# Redesigning a nanobody against a Mycoplasmoides thioredoxin family protein

Our target is a thioredoxin family protein from Mycoplasmoides, or possibly one domain of it: MSGFKLIKLSELEKILDDTSQPLDKPLVVLFKWEKCGVCTVNVPIIEKLLSSPEVIGTTYNYWIDVDKEDIWEEDQNNPRWQITVAPTYHVYDKNRKLVFEHRAFLSLEILKDVIQKQI

Here is our starting nanobody, numbered sequentially along the chain: QVQLQESGGGLVQAGGSLKLSCTASGLISDIKTMGWFRQIARKKREFVASIDTEYGITNYLDSVKGRFIISRDDAKNTLYLQMNSLKPEDTAVYYCAASMVLSTDGLAIAFDYWGQGTQVTVSS

Here is the predicted structure of the unmutated complex.
């Protein structure tokens, strides 16, 4: 699958909190909700990168529904995931360490460079 | 194991300028984002400006845009904040900060390393 796969926050946390062995690929995680205006422009561009010959298959690509998971910063209900803007992009390396973040519109060239440094 | 040392603070009249410096030492090759924060007495630290070490993308607090300029000298491992057109409201302790996370928006990450701060006082 070349695009972002919707997962529950609990599944993302299980992936990130499992320290038994390195991941075989880095993670690209997108935080958004379905009606996000900037996302409707930006996310298709990013998904085209993720399906490109240089990148396809080199990362796990997930998205989290910020509304359904109730992780907006203003709610203060989940101090781990205080999201302030959608889209928000994270990249985690194979050791599950956060190595990149960006809020709002993300340049595909920046993300491509970040991914290539992690594979 | 990154140490940050600020300098350049002081007393200046409103409308004046100051240039803050922050020299990084230790395991500096892993620093991906640097920034300036300020703290007015009894308030939370406030983001002022940031710059990333990969792309040089800068971000600013809206109230300082056009007056403050963040920059880096990679050869000296030094971060700068040029502060122009200073106002009494800019009076604060200014802190240098660094992170190992590459952030091109500067606002969404926790900074791991902090300097001790330098006082800037703007008299009216």
């Amino acid at each position: 699958m070349s695009g972002f796969k919707l997962i529950k926050l609990s599944e993302l946390e299980k992936i990130l909190d499992d320290t038994s062995q390195p991941l075989d690929k880095p993670l690209v995680v997108l935080f958004k909700w379905e009606k996000c205006g900037v996302c409707t422009v930006n996310v298709p561009i990013i998904e085209k990168l993720l399906s490109s010959p240089e990148v396809i298959g080199t990362t796990y690509n997930y998205w989290i529904d910020v509304d359904k998971e109730d992780i907006w910063e203003e709610d203060q209900n989940n101090p781990r995931w205080q999201i302030t803007v959608a889209p928000t992009y994270h990249v985690y390396d194979k050791n599950r360490k956060l190595v990149f973040e960006h809020r709002a519109f993300l340049s595909l060239e920046i993300l491509k460079d970040v991914i290539q440094k992690q594979i | 194991q990154v140490q940050l040392q600020e300098s350049g603070g002081g007393l200046v009249q409103a409308g004046g300028s100051l240039k803050l410096s922050c020299t990084a030492s230790g395991l500096i090759s892993d620093i991906k984002t640097m920034g300036w924060f300020r703290q007015i007495a009894r308030k939370k630290r406030e983001f002022v400006a940031s710059i990333d070490t990969e792309y040089g993308i800068t971000n600013y607090l809206d109230s300082v845009k056009g007056r403050f300029i963040i920059s880096r000298d990679d050869a000296k491992n030094t971060l700068y904040l040029q502060m122009n057109s200073l106002k009494p409201e800019d009076t604060a302790v200014y802190y240098c900060a660094a992170s190992m996370v590459l952030s091109t928006d500067g606002l969404a990450i926790a900074f791991d390393y902090w300097g001790q701060g330098t006082q800037v006082t703007v008299s009216s």

Every structure here is a prediction, and every statement about binding is inferred from those predictions, with nothing measured.

## Variant 1: p.Leu102Val and p.Gly106Asn

We begin in the binder's CDR3 with p.Leu102Val and p.Gly106Asn, and the predicted effect is negative. Our Leu102 rests against the target's Phe100, while its backbone hydrogen-bonds to the backbone of target Val99 and Glu101, along a strand. Our Gly106 only grazes that glutamate. The variant cannot be placed reliably, so we have no new contacts to inspect. Valine may reach less well, or the loop may need glycine's flexibility.

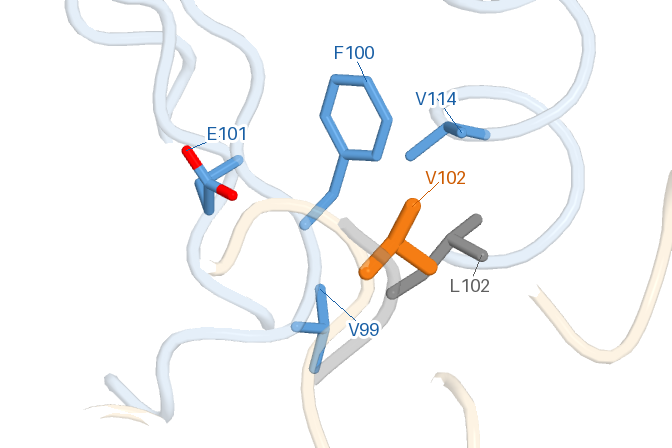
Here is p.Leu102Val laid onto the earlier pose, with the old side chain gray, the new one orange, and target Val99, Phe100, Glu101 and Val114 blue. Each close-up shows one of several predicted models, with close polar atoms joined by dashes; some don't hold up in repeat predictions, and the text doesn't count them.

## Variant 2: p.Ser103Gly and p.Leu107Thr

Next come p.Ser103Gly and p.Leu107Thr, which come out behind the starting design in the prediction. Our Ser103 hydrogen-bonds to target Glu101, and our Leu107 lies against target Arg103. Glycine removes a hydroxyl and threonine offers less nonpolar surface. Either could matter, but the variant's pose is too uncertain to tell.

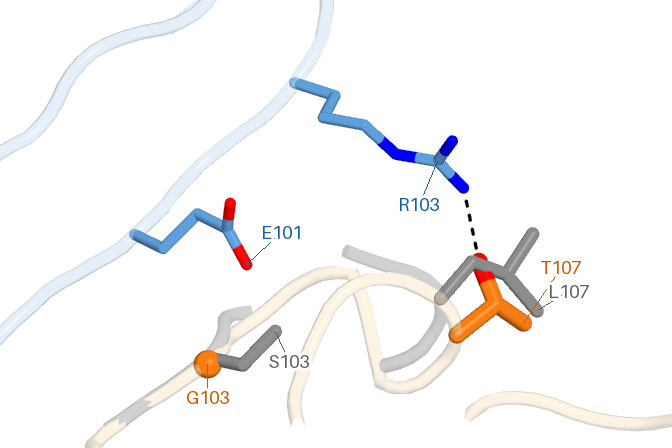
We see p.Ser103Gly and p.Leu107Thr with target Glu101 and Arg103.

## Variant 3: p.Val101Ile and p.Gly106Ala

With p.Val101Ile and p.Gly106Ala, we expect a weaker binder. Our Val101 sits against the target's hydrophobic Leu98 and Phe100. Each change adds just one carbon, yet no dependable pose emerges. Space may be tight at either position, and we keep the starting design.

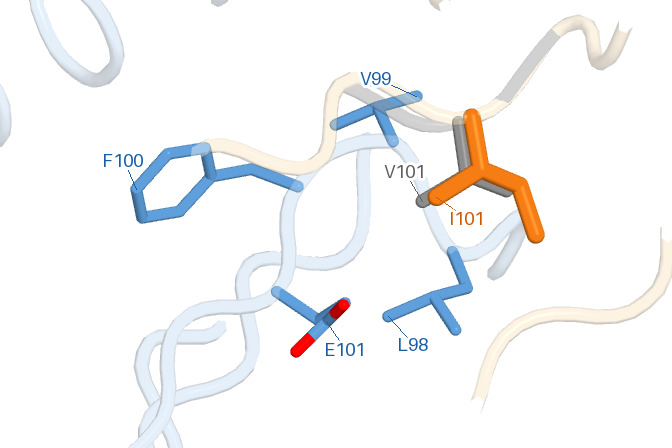
This is p.Val101Ile beside target Leu98, Val99, Phe100 and Glu101.

## Variant 4: p.Asp105Ser

Now take p.Asp105Ser, also in CDR3, which brings a predicted gain. Our aspartate forms a salt bridge with target Arg103, but also sits near the negative charge of target Glu101. Serine gives up the bridge and hydrogen-bonds to that glutamate. It still touches target His102 and Arg103, and keeps the hydrogen bond to the arginine's backbone. Apparently, turning repulsion into a hydrogen bond is worth more than the bridge. This becomes the best design so far.

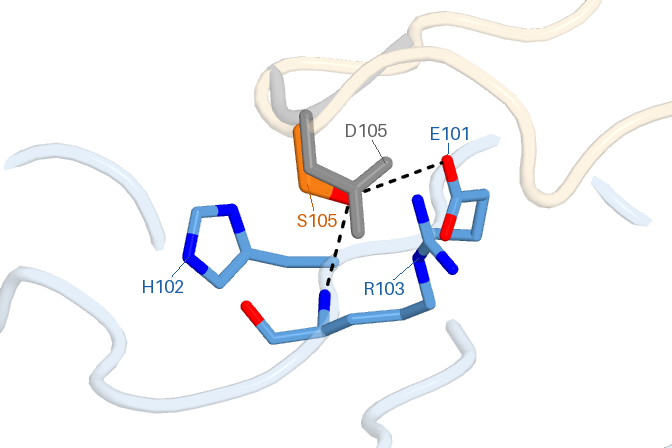
Here p.Asp105Ser appears with target Glu101, His102 and Arg103.

## Variant 5: p.Ser103Thr

On that design, p.Ser103Thr gives a large predicted loss. Our serine hydrogen-bonds to target Glu101, and threonine has a hydroxyl that could do the same. Yet the variant finds no trustworthy placement, and the contacts do not explain why.

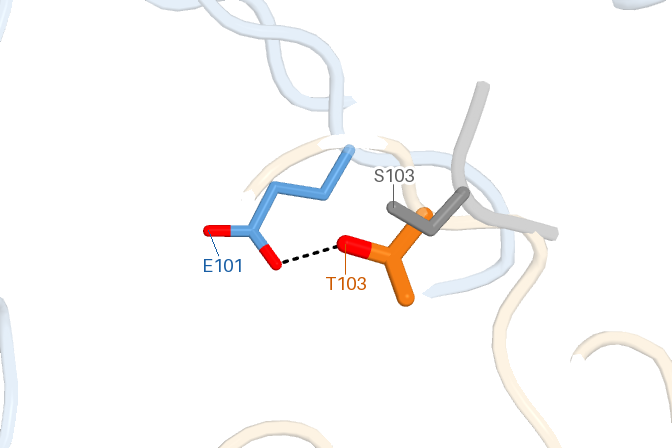
We see p.Ser103Thr beside target Glu101.

## Variant 6: p.Thr104Glu

One residue along, p.Thr104Glu is expected to be a much weaker binder. Our Thr104 hydrogen-bonds to target His102. Glutamate is longer and puts a negative charge back into a loop facing target Glu101. That is a plausible cause, though the uncertain pose cannot confirm it.

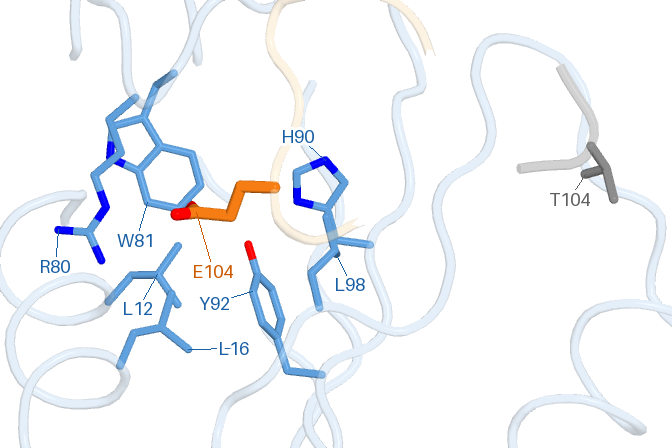
Laid onto the earlier pose, p.Thr104Glu appears with target residues including Arg80, Trp81, His90 and Leu98.

## Variant 7: p.Thr104Asn and p.Ala110Arg

Together, p.Thr104Asn and p.Ala110Arg come out ahead in the prediction. Our Asn104 keeps the hydrogen bond to target His102, now rests against that residue, and adds hydrogen bonds to the backbone of target Glu101 and Arg103. At binder position 110, also in CDR3, neither alanine nor arginine makes steady contact.

Elsewhere, our Ala108 meets target Gln82, while our Ser105 loses target His102 and its bond to the Arg103 backbone. A neutral amide seems to suit this strand, but we cannot divide the credit between the changes. Both are carried forward.

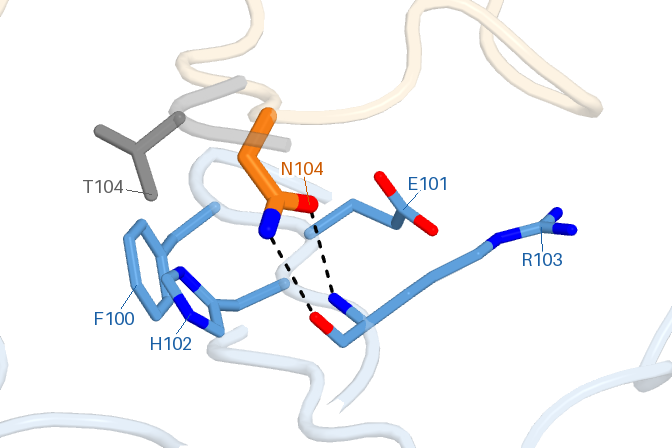
This is p.Thr104Asn with target Phe100, Glu101, His102 and Arg103.

## Variant 8: p.Leu102Tyr

For p.Leu102Tyr, the predicted effect is strongly negative. Our leucine touches target Phe100 while its backbone pairs with the strand. With tyrosine, the complex no longer models reliably. Perhaps the ring cannot fit while that pairing holds.

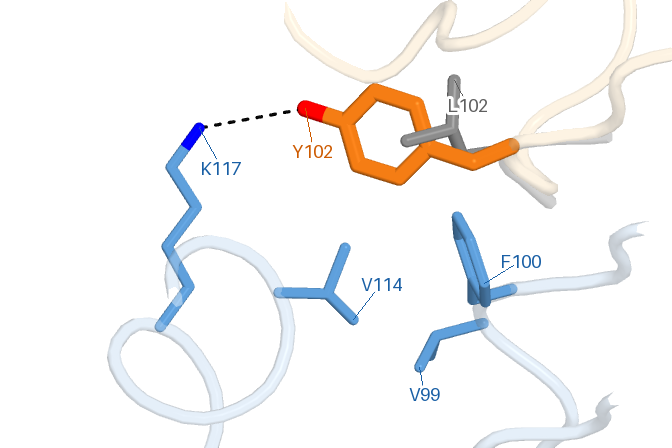
Here p.Leu102Tyr appears with target Val99, Phe100, Val114 and Lys117.

## Variant 9: p.Val101Phe

Next door, p.Val101Phe falls far behind in the prediction. Our valine now nestles against target Leu98, Val99 and Phe100. Phenylalanine is hydrophobic too, but yields no convincing pose. Together with the earlier isoleucine variant, this suggests little spare room.

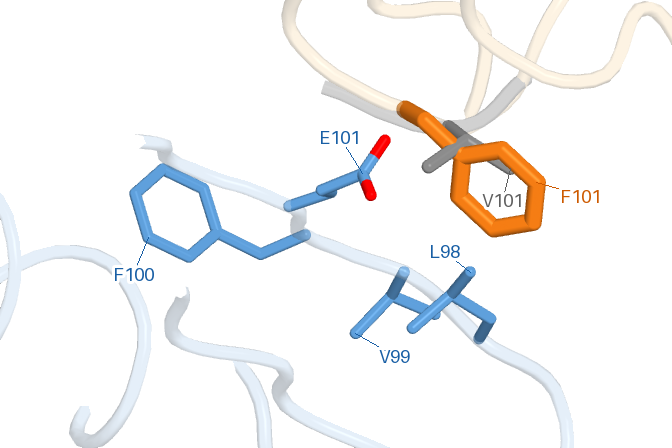
We see p.Val101Phe with target Leu98, Val99, Phe100 and Glu101.

## Variant 10: p.Ser103Thr

We return to p.Ser103Thr, now alongside our Asn104 and Arg110, and get a large predicted gain. Threonine keeps serine's hydrogen bond to target Glu101, and the differences lie around it. Our Asn104 settles against target Arg103, and our Arg110 against target Leu98 and Glu101. Meanwhile, our Val101, Ala108 and Ile109 lose touch with target Val99, Gln82 and Glu101, respectively.

Notice that the same change has opposite predicted effects in two backgrounds. Threonine's branch may favor a loop shape that pays off only with the new neighbors. This is now the best design so far.

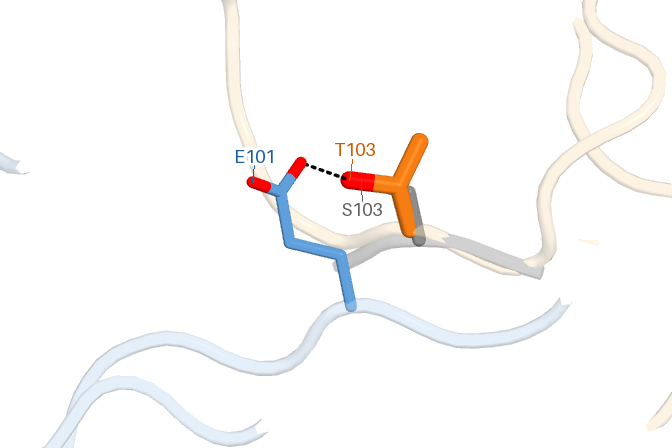
Here p.Ser103Thr is shown with target Glu101.

## Variant 11: p.Tyr55Ser

Moving to CDR2, p.Tyr55Ser is expected to be a far weaker binder. Our tyrosine lies against Ile110 and Asp113 on a target helix, and hydrogen-bonds to the aspartate. The serine variant has no reliable pose. It keeps a hydroxyl, but presumably lacks the ring's reach and surface.

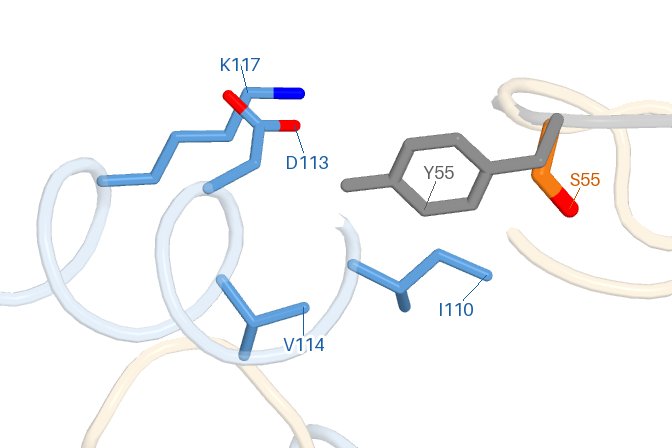
Laid onto the earlier pose, p.Tyr55Ser appears with target Ile110, Asp113, Val114 and Lys117.

## Variant 12: p.Asn104Trp and p.Arg110Trp

Back in CDR3, p.Asn104Trp and p.Arg110Trp produce a large predicted loss. Our Trp104 touches target Phe100, His102 and Ile110, but the hydrogen bonds from this position to the strand's backbone disappear. Our Trp110 touches target His90, Leu98 and Glu101, but loses the salt bridge that arginine now makes with that glutamate. Our Ile109 also reaches target Gln82. The added nonpolar contact seems not to replace the polar bonds, though neither change is tested alone.

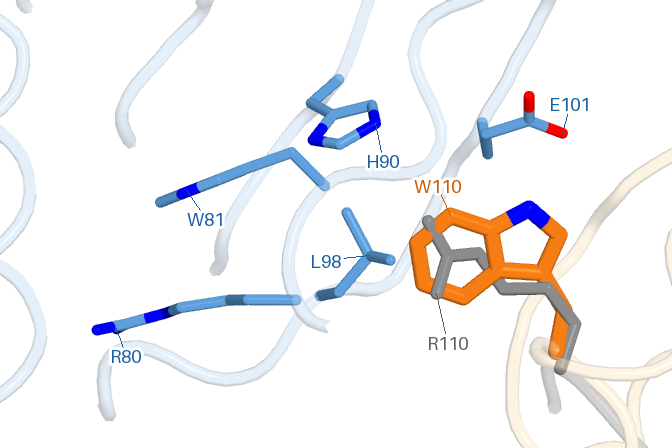
This is p.Arg110Trp with target Arg80, Trp81, His90, Leu98 and Glu101.

## Variant 13: p.Thr103Asn and p.Arg110His

The pair p.Thr103Asn and p.Arg110His comes out far behind in the prediction. Both original residues engage target Glu101, our threonine by a hydrogen bond and our arginine by a salt bridge. Asparagine has a different geometry, and histidine is shorter and mostly uncharged. Either might loosen that hold, but the pose is too doubtful to say.

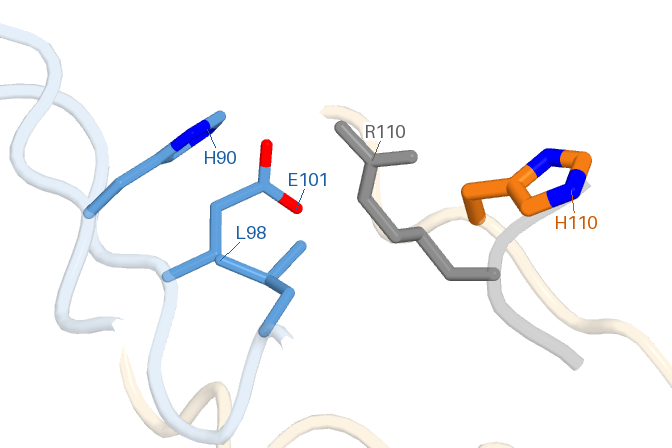
We see p.Arg110His with target His90, Leu98 and Glu101.

## Variant 14: p.Leu102Ile and p.Ile109Thr

With p.Leu102Ile and p.Ile109Thr, the predicted effect is positive. Our Ile102 preserves leucine's backbone pairing and its contact with target Phe100. At binder position 109, isoleucine only brushes Gln82 in a target loop, whereas threonine hydrogen-bonds to it.

Elsewhere, our Tyr55, Ile57 and Val101 pick up target Val114, His102 and Val99, respectively. The new hydrogen bond may help, as may isoleucine's preference for strand geometry. The pair goes forward together.

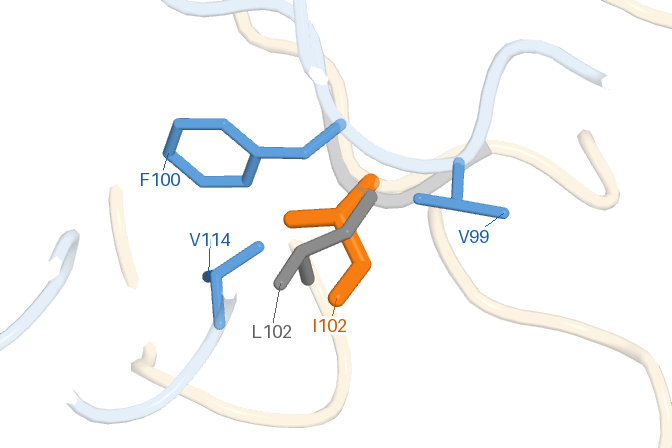
Here p.Leu102Ile appears with target Val99, Phe100 and Val114.

## Variant 15: p.Thr103Lys and p.Leu107Lys

Introducing p.Thr103Lys and p.Leu107Lys, we expect a much weaker binder. Our Thr103 hydrogen-bonds to target Glu101, and our Leu107 now rests on target Gln82. Despite the acidic target residues nearby, the lysines give no dependable pose. Complementary charge may not make up for a poor fit.

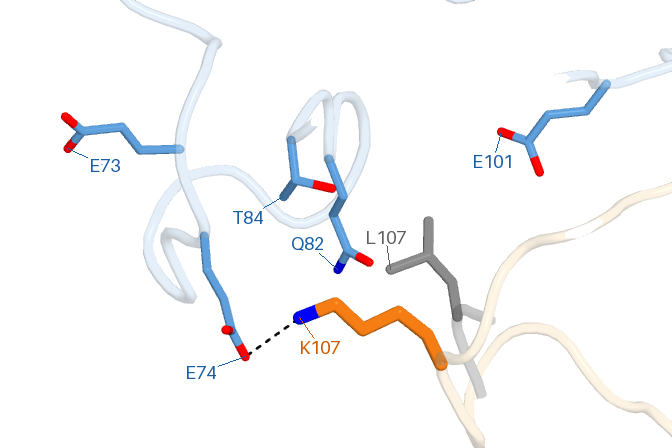
This is p.Leu107Lys with target Glu73, Glu74, Gln82, Thr84 and Glu101.

## Variant 16: p.Tyr55Ile

In CDR2, the predicted effect of p.Tyr55Ile is strongly negative. Our tyrosine covers target Ile110, Asp113 and Val114, and hydrogen-bonds to the aspartate. Isoleucine retains only the contact with target Ile110. Our Glu54 is no longer close to the like-charged target Asp113, but that does not appear to compensate. Taken with serine, this suggests the helix favors a ring and hydroxyl together.

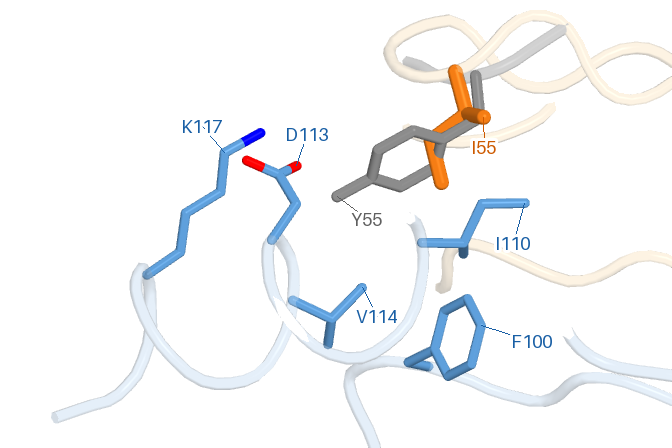
We see p.Tyr55Ile with target Phe100, Ile110, Asp113, Val114 and Lys117.

## Variant 17: p.Glu54Asp

Beside that tyrosine, p.Glu54Asp comes out about level in the prediction. Both acids form a salt bridge with target Lys117, and the shorter one avoids sitting close to target Asp113. The preserved bridge may be what matters here. We keep the glutamate.

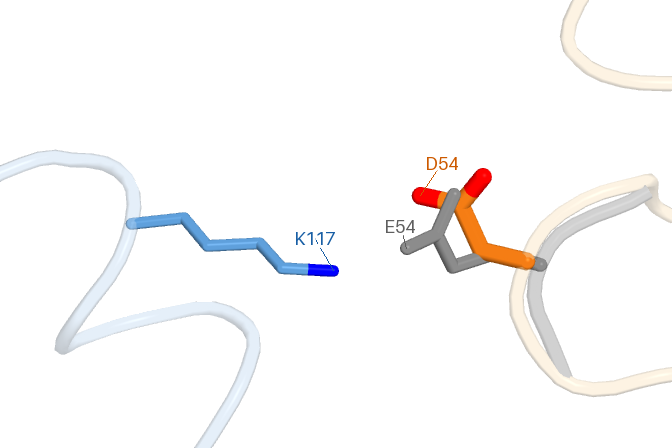
Here p.Glu54Asp is shown with target Lys117.

## What this target wants from a binder

Our best design overall is variant 14: QVQLQESGGGLVQAGGSLKLSCTASGLISDIKTMGWFRQIARKKREFVASIDTEYGITNYLDSVKGRFIISRDDAKNTLYLQMNSLKPEDTAVYYCAASMVITNSGLATRFDYWGQGTQVTVSS

It carries p.Leu102Ile, p.Ser103Thr, p.Thr104Asn, p.Asp105Ser, p.Ile109Thr and p.Ala110Arg. Its interface is modelled with confidence, and it is expected to be a much stronger binder than the start.

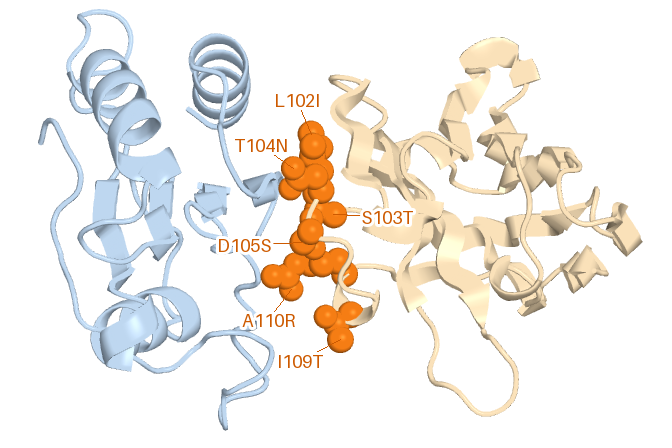
This is the whole final complex, with the target pale blue, the binder pale orange, and side chains that differ from the start as orange spheres.

The predictions favor a CDR3 that pairs its backbone with the target strand from Val99 to Arg103. On the binder, that means compact hydrophobic residues, Val101 and Ile102, against target Phe100, followed by a neutral, polar Asn104 bonding along the strand. Target Glu101 is best met by hydroxyls and a positive charge, from our Thr103, Ser105 and Arg110, although the threonine helps only with Asn104 and Arg110 present. Our Leu107 and Thr109 engage target Gln82.

On the target helix, the predictions favor the binder's Tyr55 across Ile110, Asp113 and Val114, with either acid at binder position 54 facing target Lys117.

They argue against aromatic rings at binder positions 101 and 102, acids at 104 and 105, and trading away Tyr55. With less certainty, since these changes come in pairs, they also discourage replacing our Gly106, Leu107 or Arg110, or putting tryptophan at binder position 104.